Client: A tryptophan in one of the target's loops lies against both helices of my minibinder. The target is a terminase from a viral metagenome, possibly just one domain of it.

Target sequence: MSDVNYPLGYWKDFPGPYPQLVFADNARGLFAYGVKLKTKGFYGHFMWLIGPNELASQHWYFQRQKLDYYHNCYLKFVHNPSWSNLERIKILVAILNDLALPCYKTLYDVPGVIGQLFGLDWFNLPGFDFCSERGKYLQEVDSAYDLKYPNPSELNIWTKNSGRFEVSGRYTPG

Starting binder: SEQEERNLKQQIKKASEAIEEVKELVEEKKEEYKGNEEAIAALERWKRELNAAFEADMKHLRRRLAAL

The two are predicted to dock like this:
């Protein structure tokens, strides 16, 4: 299992395999005090790396983003090394089909709940935990996937507990 | 505490910036989908829902700030 820290440029030219699950945590807000979130709330965002320098990310709508957008975040890249090329293609096709939708069909679904804002950026707003709903594409190839509305930390824990996923590496801002 | 006050003020600021980004995004997309009644209705409903959640959060945050 590789847990190597690579610069952002490595991930921009990442040779594969694709896709990768990507977990993000904002580095700006808590590092000055040495207070790192130590619990299940550690990751604030989830997305997919689908090609060189190409992220599929649920922001206000499901969209493509470049890795530089996350230059101030810790990133962890995860995949299942046992996926066949066909399985990888199934996941990628499902993601690409949703990326091709007009934005108004993938608008962030506001749950109608009141939450407290603790974040220093957009993905800490109430209800943005549902970005990890895009983990649903795992269902294309993984019959054990059973999460309903996971937050990024819950999805991360699920990948670790399954025993089938491997960390491809990390990016540390700065 | 002074730290808690700074955190709350920053949360209020970030929330205000986020809702303004949403309003700008909605106007941009309404122009992109001009003439598409389904798109306009979806964007306006979405903006309304987000603004309602934002106002509820701001009321809560301002109450906490005032209690310091």
């Amino acid at each position: 299992m590789s847990d190597v820290n690579y610069p952002l440029g490595y991930w921009k030219d990442f040779p594969g395999p694709y896709p990768q699950l990507v977990f993000a945590d904002n580095a700006r807000g808590l590092f000055a005090y040495g207070v790192k979130l130590k619990t299940k709330g550690f990751y604030g965002h989830f997305m997919w790396l689908i090609g060189p320098n190409e992220l599929a990310s649920q922001h206000w709508y499901f969209q493509r983003q470049k890795l530089d957008y996350y230059h101030n975040c810790y990133l962890k890249f995860v995949h299942n090394p046992s996926w066949s090329n066909l399985e990888r293609i199934k996941i990628l096709v499902a993601i690409l089909n949703d990326l091709a939708l007009p934005c108004y069909k993938t608008l962030y679904d506001v749950p109608g709940v009141i939450g407290q804002l603790f974040g220093l950026d957009w993905f800490n707003l109430p209800g943005f935990d549902f970005c990890s709903e895009r983990g649903k594409y795992l269902q294309e190839v993984d019959s054990a996937y059973d999460l309903k509305y996971p937050n990024p930390s819950e999805l991360n824990i699920w990948t670790k507990n399954s025993g089938r996923f491997e960390v491809s590496g990390r990016y540390t801002p700065g | 505490s002074e730290q808690e006050e700074r955190n709350l003020k920053q949360q209020i600021k970030k929330a205000s910036e986020a809702i303004e980004e949403v309003k700008e995004l909605v106007e941009e997309k309404k122009e992109e989908y001009k003439g598409n009644e389904e798109a306009i209705a979806a964007l306006e409903r979405w903006k309304r829902e987000l603004n309602a959640a934002f106002e509820a959060d701001m009321k809560h945050l301002r109450r906490r700030l005032a209690a310091l």

What should I picture around that tryptophan?

Consultant: It is the target's Trp60, initially touched by Val22 and Leu25 from the binder's first helix and Trp46 and Leu50 from its second. All structures here are computed, and every verdict on binding is a prediction from a modelled interface, not a measurement. Each mutant is compared with the reference, the best design so far.

Client: What does binder Lys29 to Pro do?

Consultant: It is predicted to diminish binding. In the first helix, Lys29 lies against the target's Tyr61 and Cys103, whereas the mutant has no reliable placement on the target. Proline lacks lysine's reach and a backbone NH, so it may both forfeit those contacts and disturb the helix.

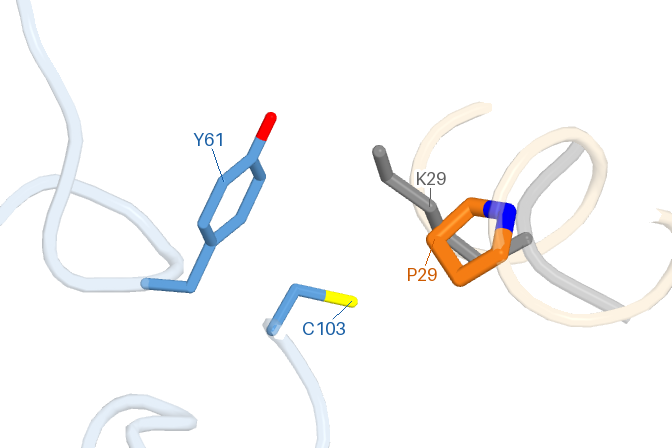
Lys29 to Pro, laid onto the earlier pose by target Tyr61 and Cys103, with the old side chain gray, the new one orange and target residues blue. Here and below, any dashes link polar atoms that lie close in one sampled model; only those that persist from model to model count as bonds in the text.

Client: And Leu50 to Ser, in the binder's second helix?

Consultant: Predicted binding is far stronger, and this becomes the reference. Leucine touches target Trp60 and Val110; serine keeps only Val110. The binder shifts, bringing its Ala18 against Trp60 and its Phe54 against Val110, while its Asp57 trades contact with target Leu117 for a hydrogen bond to Trp122. The smaller side chain plausibly lets the helices settle into a better fit.

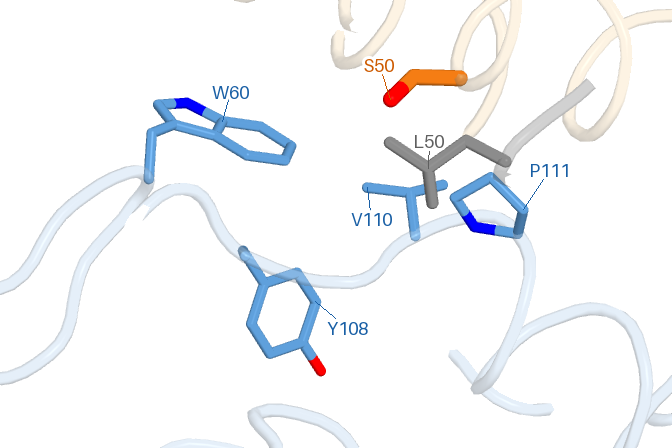
Leu50 to Ser, with target Trp60, Tyr108, Val110 and Pro111.

Client: What about Lys14 to Phe with Ala18 to Asp, both in the first helix?

Consultant: This is a better predicted binder, and both substitutions are carried forward. Lys14 only grazes target Phe123, while Phe14 rests on target Tyr33, a natural partner for an aromatic ring. Position 18 touches Trp60 before and after. The pose moves again: binder Gln11, Ala53 and Asp57 reach target Leu37, Pro111 and Ile114 respectively, and the Trp122 hydrogen bond goes. Neither substitution can take sole credit.

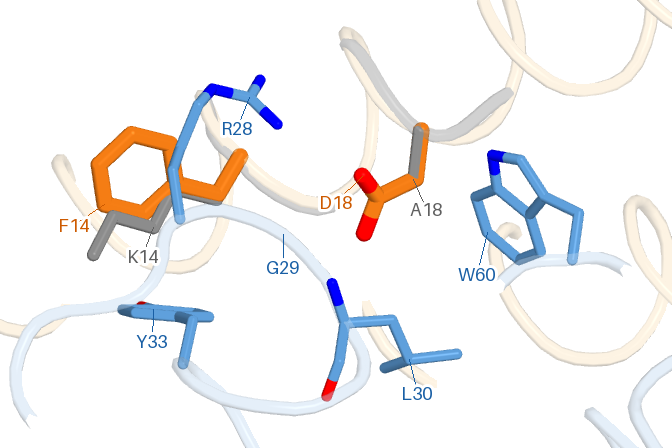
Lys14 to Phe and Ala18 to Asp, with the old binder laid onto the new pose near target Arg28, Gly29, Leu30, Tyr33 and Trp60.

Client: Suppose the binder takes Phe14 to Lys along with Glu49 to Asp.

Consultant: Predicted binding is far weaker. Position 14 leaves target Tyr33 and merely brushes Asn124 and Leu125, while position 49, in the second helix, moves closer against Pro111. As the binder shifts, its Gln11, Leu43 and Phe54 lose target Leu37, Leu107 and Trp60 respectively. Losing the aromatic ring is a plausible cause, though Asp49 may contribute.

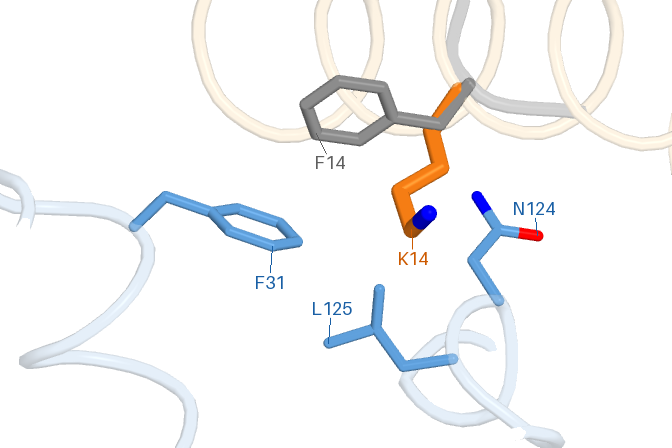
Phe14 to Lys, with the old binder laid onto the new pose near target Phe31, Asn124 and Leu125.

Client: How does binder Glu49 to Leu fare alone?

Consultant: Predicted binding is essentially unchanged, so the reference stays. Glutamate skims target Pro111, and leucine skims Pro111 and Phe128. Such marginal contact probably buries too little surface to reward a hydrophobic side chain.

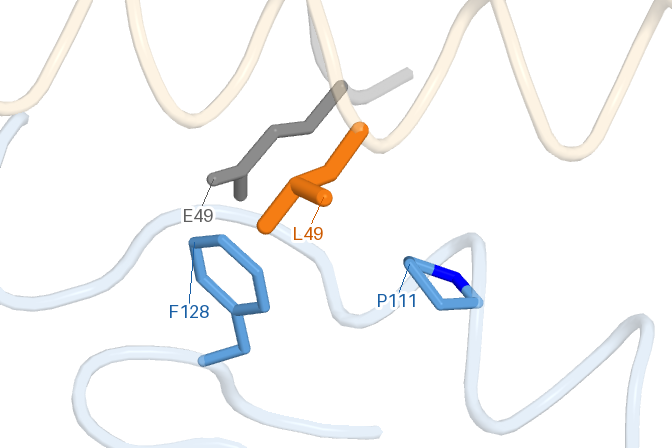
Glu49 to Leu, with target Pro111 and Phe128.

Client: What happens with binder Lys29 to Tyr and Ser50 to Asp?

Consultant: That mutant is a far poorer predicted binder. In the reference, Lys29 hydrogen-bonds to target Tyr61 and lies against it and Cys103, while Ser50 touches Val110. The mutant yields no dependable pose. A rigid ring may not substitute for flexible lysine, and a charge beside valine could be costly, but the effects cannot be separated.

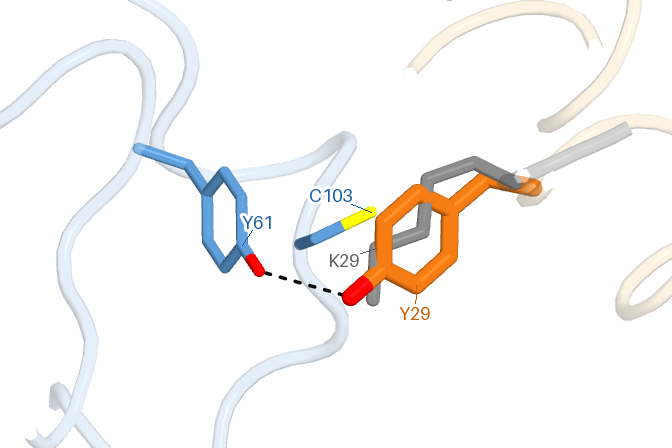
Lys29 to Tyr, with target Tyr61 and Cys103.

Client: And Asp57 to Ala, in the binder's second helix?

Consultant: It is predicted to boost binding and joins the reference. Both side chains sit against target Ile114 and Phe118, so alanine probably spares this greasy patch a carboxylate, besides favoring the helix. The first helix also gains contacts: binder Asn7 with target Leu37, Gln11 with Leu30, and Phe14 with Arg28.

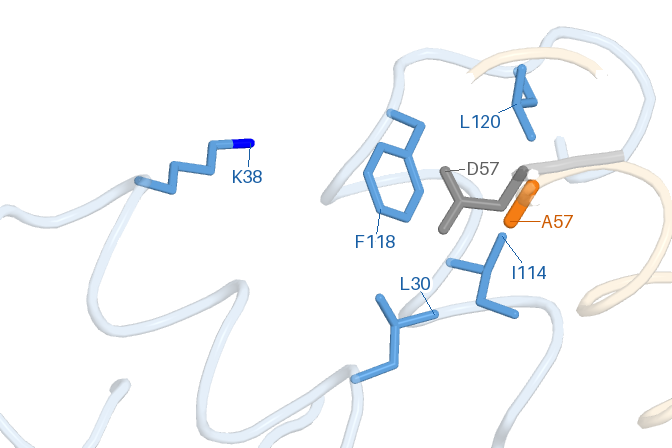
Asp57 to Ala, with target Leu30, Lys38, Ile114, Phe118 and Leu120.

Client: What does binder Leu43 to Met change?

Consultant: Predicted binding stays about level. From the second helix, leucine touches target Tyr104, and the longer methionine also reaches Cys103 and Leu107. However, binder Tyr33 loses target Pro102, which may offset the gain. Leucine stays.

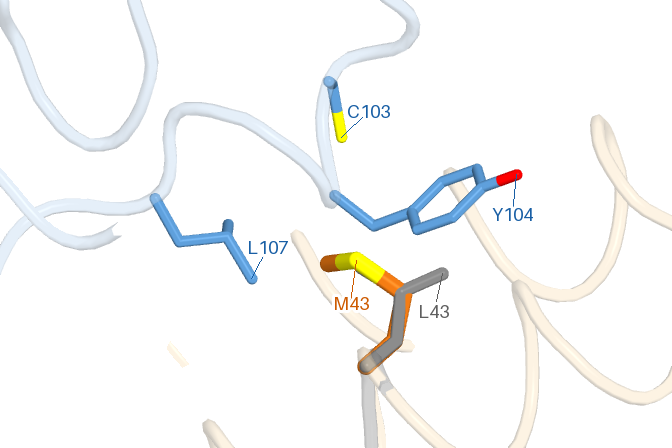
Leu43 to Met, with target Cys103, Tyr104 and Leu107.

Client: How about binder Glu21 to Ala together with Ala56 to Ser?

Consultant: The pair makes no real difference to predicted binding, and neither is kept. In the first helix, Ala21 still touches target Trp60 but lacks glutamate's hydrogen bond to it. In the second, Ser56 lies against Trp122 and Phe123 as alanine does. That hydrogen bond seems dispensable, unless the serine compensates.

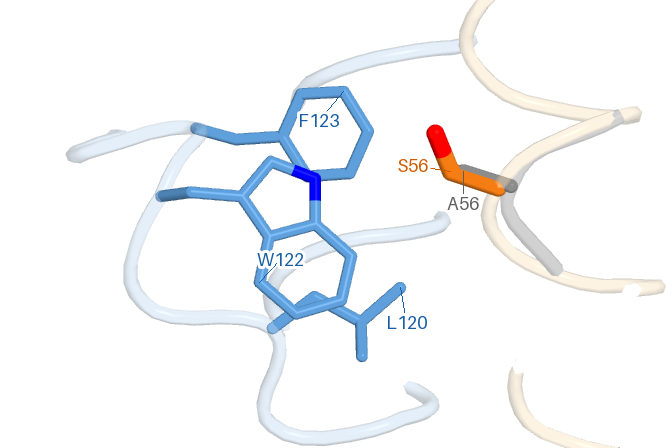
Ala56 to Ser, with target Leu120, Trp122 and Phe123.

Client: And binder Gln11 to Glu?

Consultant: This is an equally good predicted binder, so the reference holds. Both side chains lie against target Leu30, Tyr33 and Leu37. Their shapes are similar, and the charged tip can presumably stay near water.

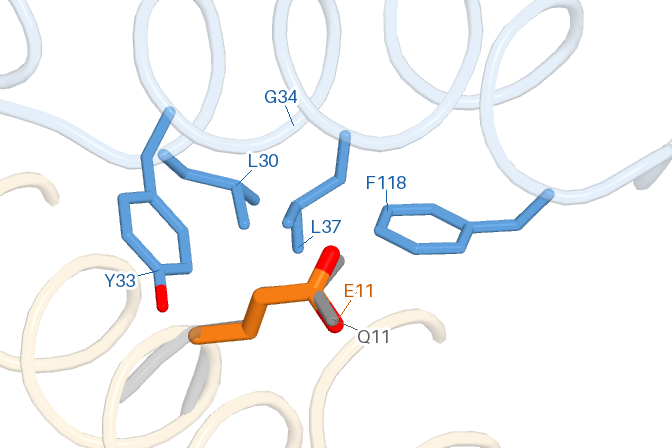
Gln11 to Glu, with target Leu30, Tyr33, Gly34, Leu37 and Phe118.

Client: What if the binder has Gln11 to Met plus Tyr33 to His?

Consultant: Predicted binding is much the same, and the reference stands. Met11 keeps glutamine's partners and adds target Phe118, while binder Ala53 gains Trp122. At the first helix's far end, binder Tyr33 touches target Pro102, Cys103 and Tyr104 and hydrogen-bonds to the Cys103 backbone; the shorter histidine retains only Tyr104. Gains and losses may cancel.

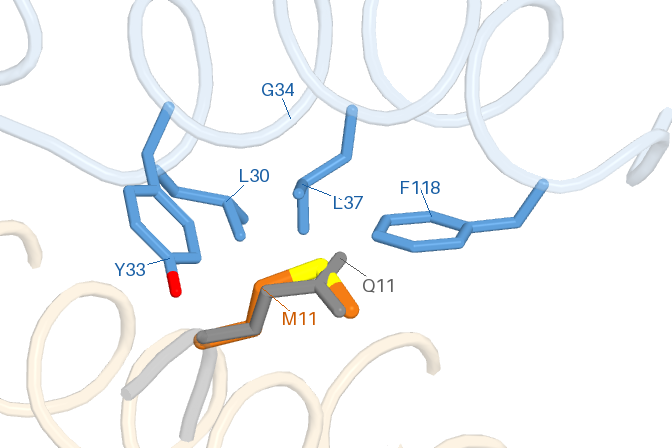
Gln11 to Met, with target Leu30, Tyr33, Gly34, Leu37 and Phe118.

Client: What about binder Ala15 to Arg combined with Ala56 to Ser?

Consultant: Together they are predicted to diminish binding. Ala15, in the first helix, grazes target Leu30, but arginine finds no lasting partner. Position 56 leaves Trp122 and Phe123 and only brushes Phe118. The pose shifts, separating binder Asn7 from target Tyr33 and Leu37, and Gln11 from Leu30. Since Ser56 is tolerated alongside Ala21, the bulky arginine is the likelier cause, though it is not isolated.

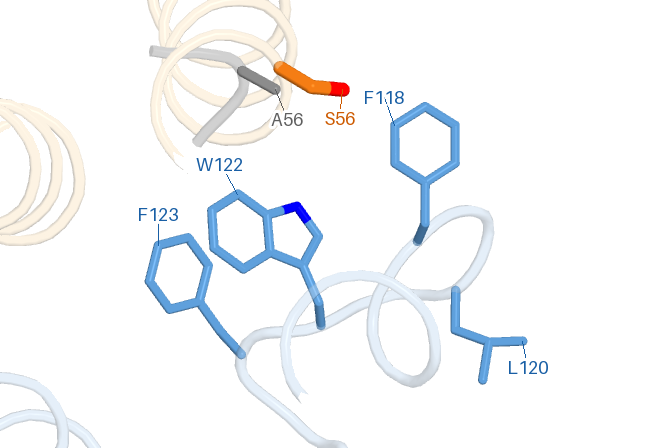
Ala56 to Ser, with target Phe118, Leu120, Trp122 and Phe123.

Client: How do binder Lys29 to Arg and Phe54 to Arg do together?

Consultant: Predicted binding is far weaker. Arg29 keeps target Cys103 but loses Tyr61, hydrogen bond included. Phe54, in the second helix, nestles among target Leu30, Phe31, Trp60, Val110 and Ile114; arginine retains only Trp60 and Val110. Binder Ala53 and Ala56 also lose Phe123 and Trp122 respectively. A charge probably suits that hydrophobic pocket badly, although either substitution could do harm.

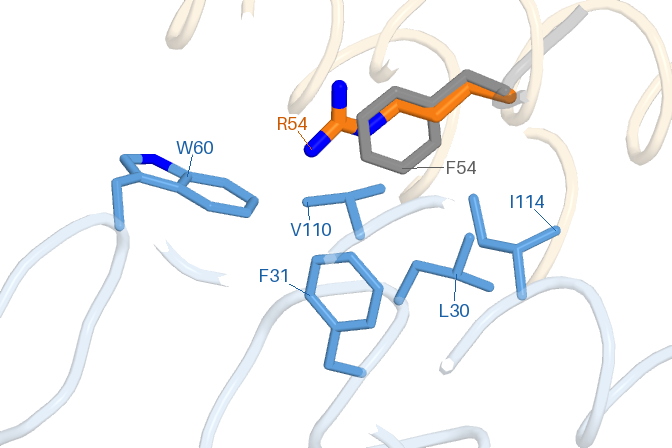
Phe54 to Arg, with target Leu30, Phe31, Trp60, Val110 and Ile114.

Client: And binder Leu25 to Ile with Ala39 to Arg?

Consultant: That is a poorer predicted binder. Ile25 keeps leucine's contacts with target Trp60 and Tyr61, and Arg39, in the second helix, adds Pro102 to alanine's Tyr104. Yet binder Lys29 loses its hydrogen bond to Tyr61, and binder Tyr33 loses Pro102 and Tyr104. Arginine may crowd out the tyrosine, or isoleucine's branching may nudge the first helix.

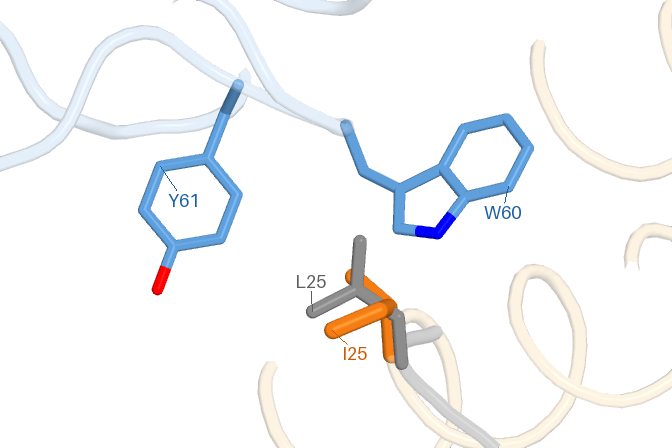
Leu25 to Ile, with target Trp60 and Tyr61.

Client: What comes of binder Lys29 to Trp and Ala53 to Met?

Consultant: They are predicted to diminish binding greatly. Trp29 touches target Tyr61 and Cys103 and adds Leu107, but lacks lysine's hydrogen bond. In the second helix, Met53 keeps Pro111 and Ile114 but loses Phe123. Binder Leu25, Ala56 and Ala57 also lose Tyr61, Trp122 and Ile114 respectively. The added bulk, at either position or both, may prop the surfaces apart.

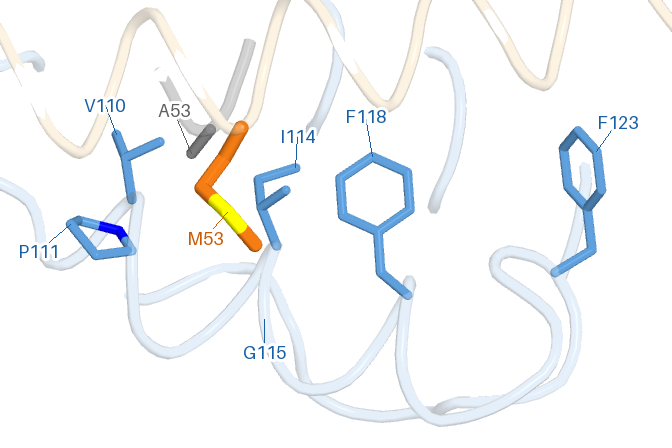
Ala53 to Met, with target Val110, Pro111, Ile114, Gly115, Phe118 and Phe123.

Client: What about binder Asp18 to Met by itself?

Consultant: Predicted binding is weaker. Both residues touch target Trp60, but in the reference aspartate also hydrogen-bonds to the Leu30 backbone, which methionine does not. The binder shifts, its Asn7 losing target Tyr33 and Leu37 and its Gln11 losing Leu30. This suggests that the short polar side chain helps position the first helix.

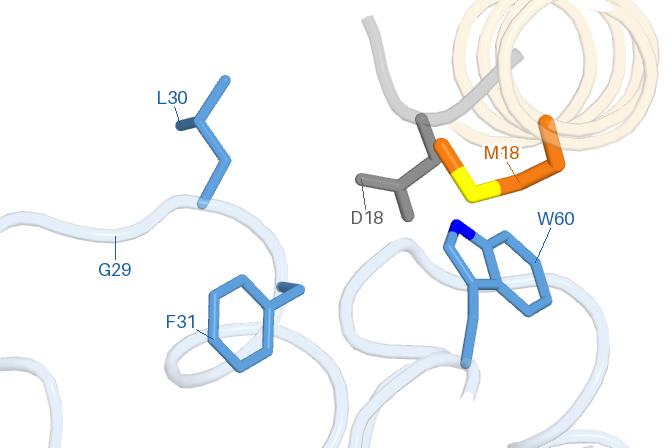
Asp18 to Met, with target Gly29, Leu30, Phe31 and Trp60.

Client: And binder Asn7 to His?

Consultant: Predicted binding hardly moves, so asparagine stays. Near the start of the first helix, either residue hydrogen-bonds to target Tyr33 and touches Leu37. Histidine's ring nitrogens can apparently do the amide's job.

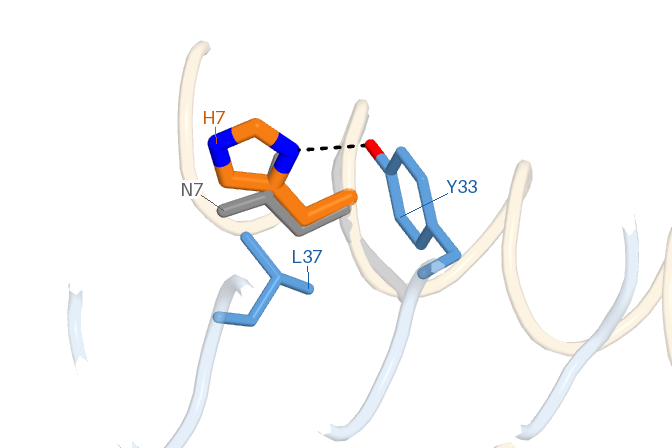
Asn7 to His, with target Tyr33 and Leu37.

Client: What does binder Gln3 to Glu do?

Consultant: It leaves predicted binding about where it is. Neither residue makes a persistent contact with the target from this tip of the first helix, so the added charge probably has little to act on.

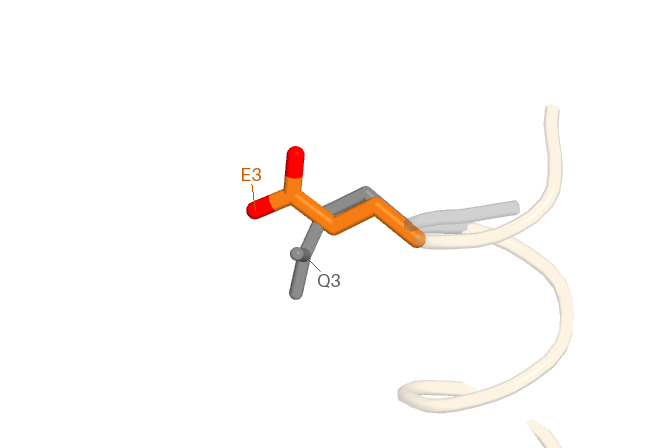
Gln3 to Glu, with no target residue near enough to be drawn.

Client: Which design comes out best overall?

Consultant: The one carrying Lys14 to Phe, Ala18 to Asp, Leu50 to Ser and Asp57 to Ala. It is a far better predicted binder than the start, with a confidently modelled interface.

Final binder: SEQEERNLKQQIKFASEDIEEVKELVEEKKEEYKGNEEAIAALERWKRESNAAFEAAMKHLRRRLAAL

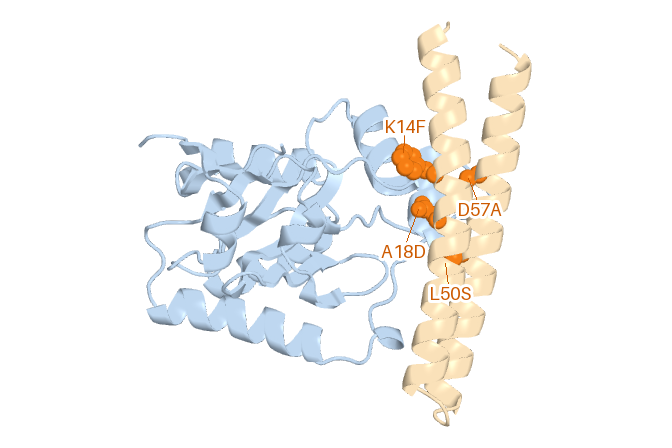
The whole final complex, with the target pale blue, the binder pale orange and side chains that differ from the start shown as orange spheres.

Client: So what does this target want from a binder?

Consultant: The predictions favor two helices closely fitted around the target's Trp60. Binder Val22, Leu25 and Trp46 provide hydrophobic cover there, and Phe54 fills the adjoining pocket, though none of these is tested alone. The first helix seems best served by an aromatic ring at 14 against target Tyr33, and aspartate at 18 for the Leu30 backbone. Lysine is the favored residue at 29, beside target Tyr61: every mutant replacing it is a poorer predicted binder, although only proline is isolated.

On the second helix, the predictions favor small, uncharged side chains: serine at 50 by target Val110, alanine at 57 by Ile114 and Phe118, and probably alanine at 53. Binder positions 3, 7, 11 and 43 accept the substitutions tried, and 49 accepts leucine, without predicted gain.

They argue against proline at 29, methionine at 18, leucine at 50 and aspartate at 57. Paired substitutions also counsel caution over charge at 50 or 54, lysine at 14, and extra bulk at 15, 39 or 53.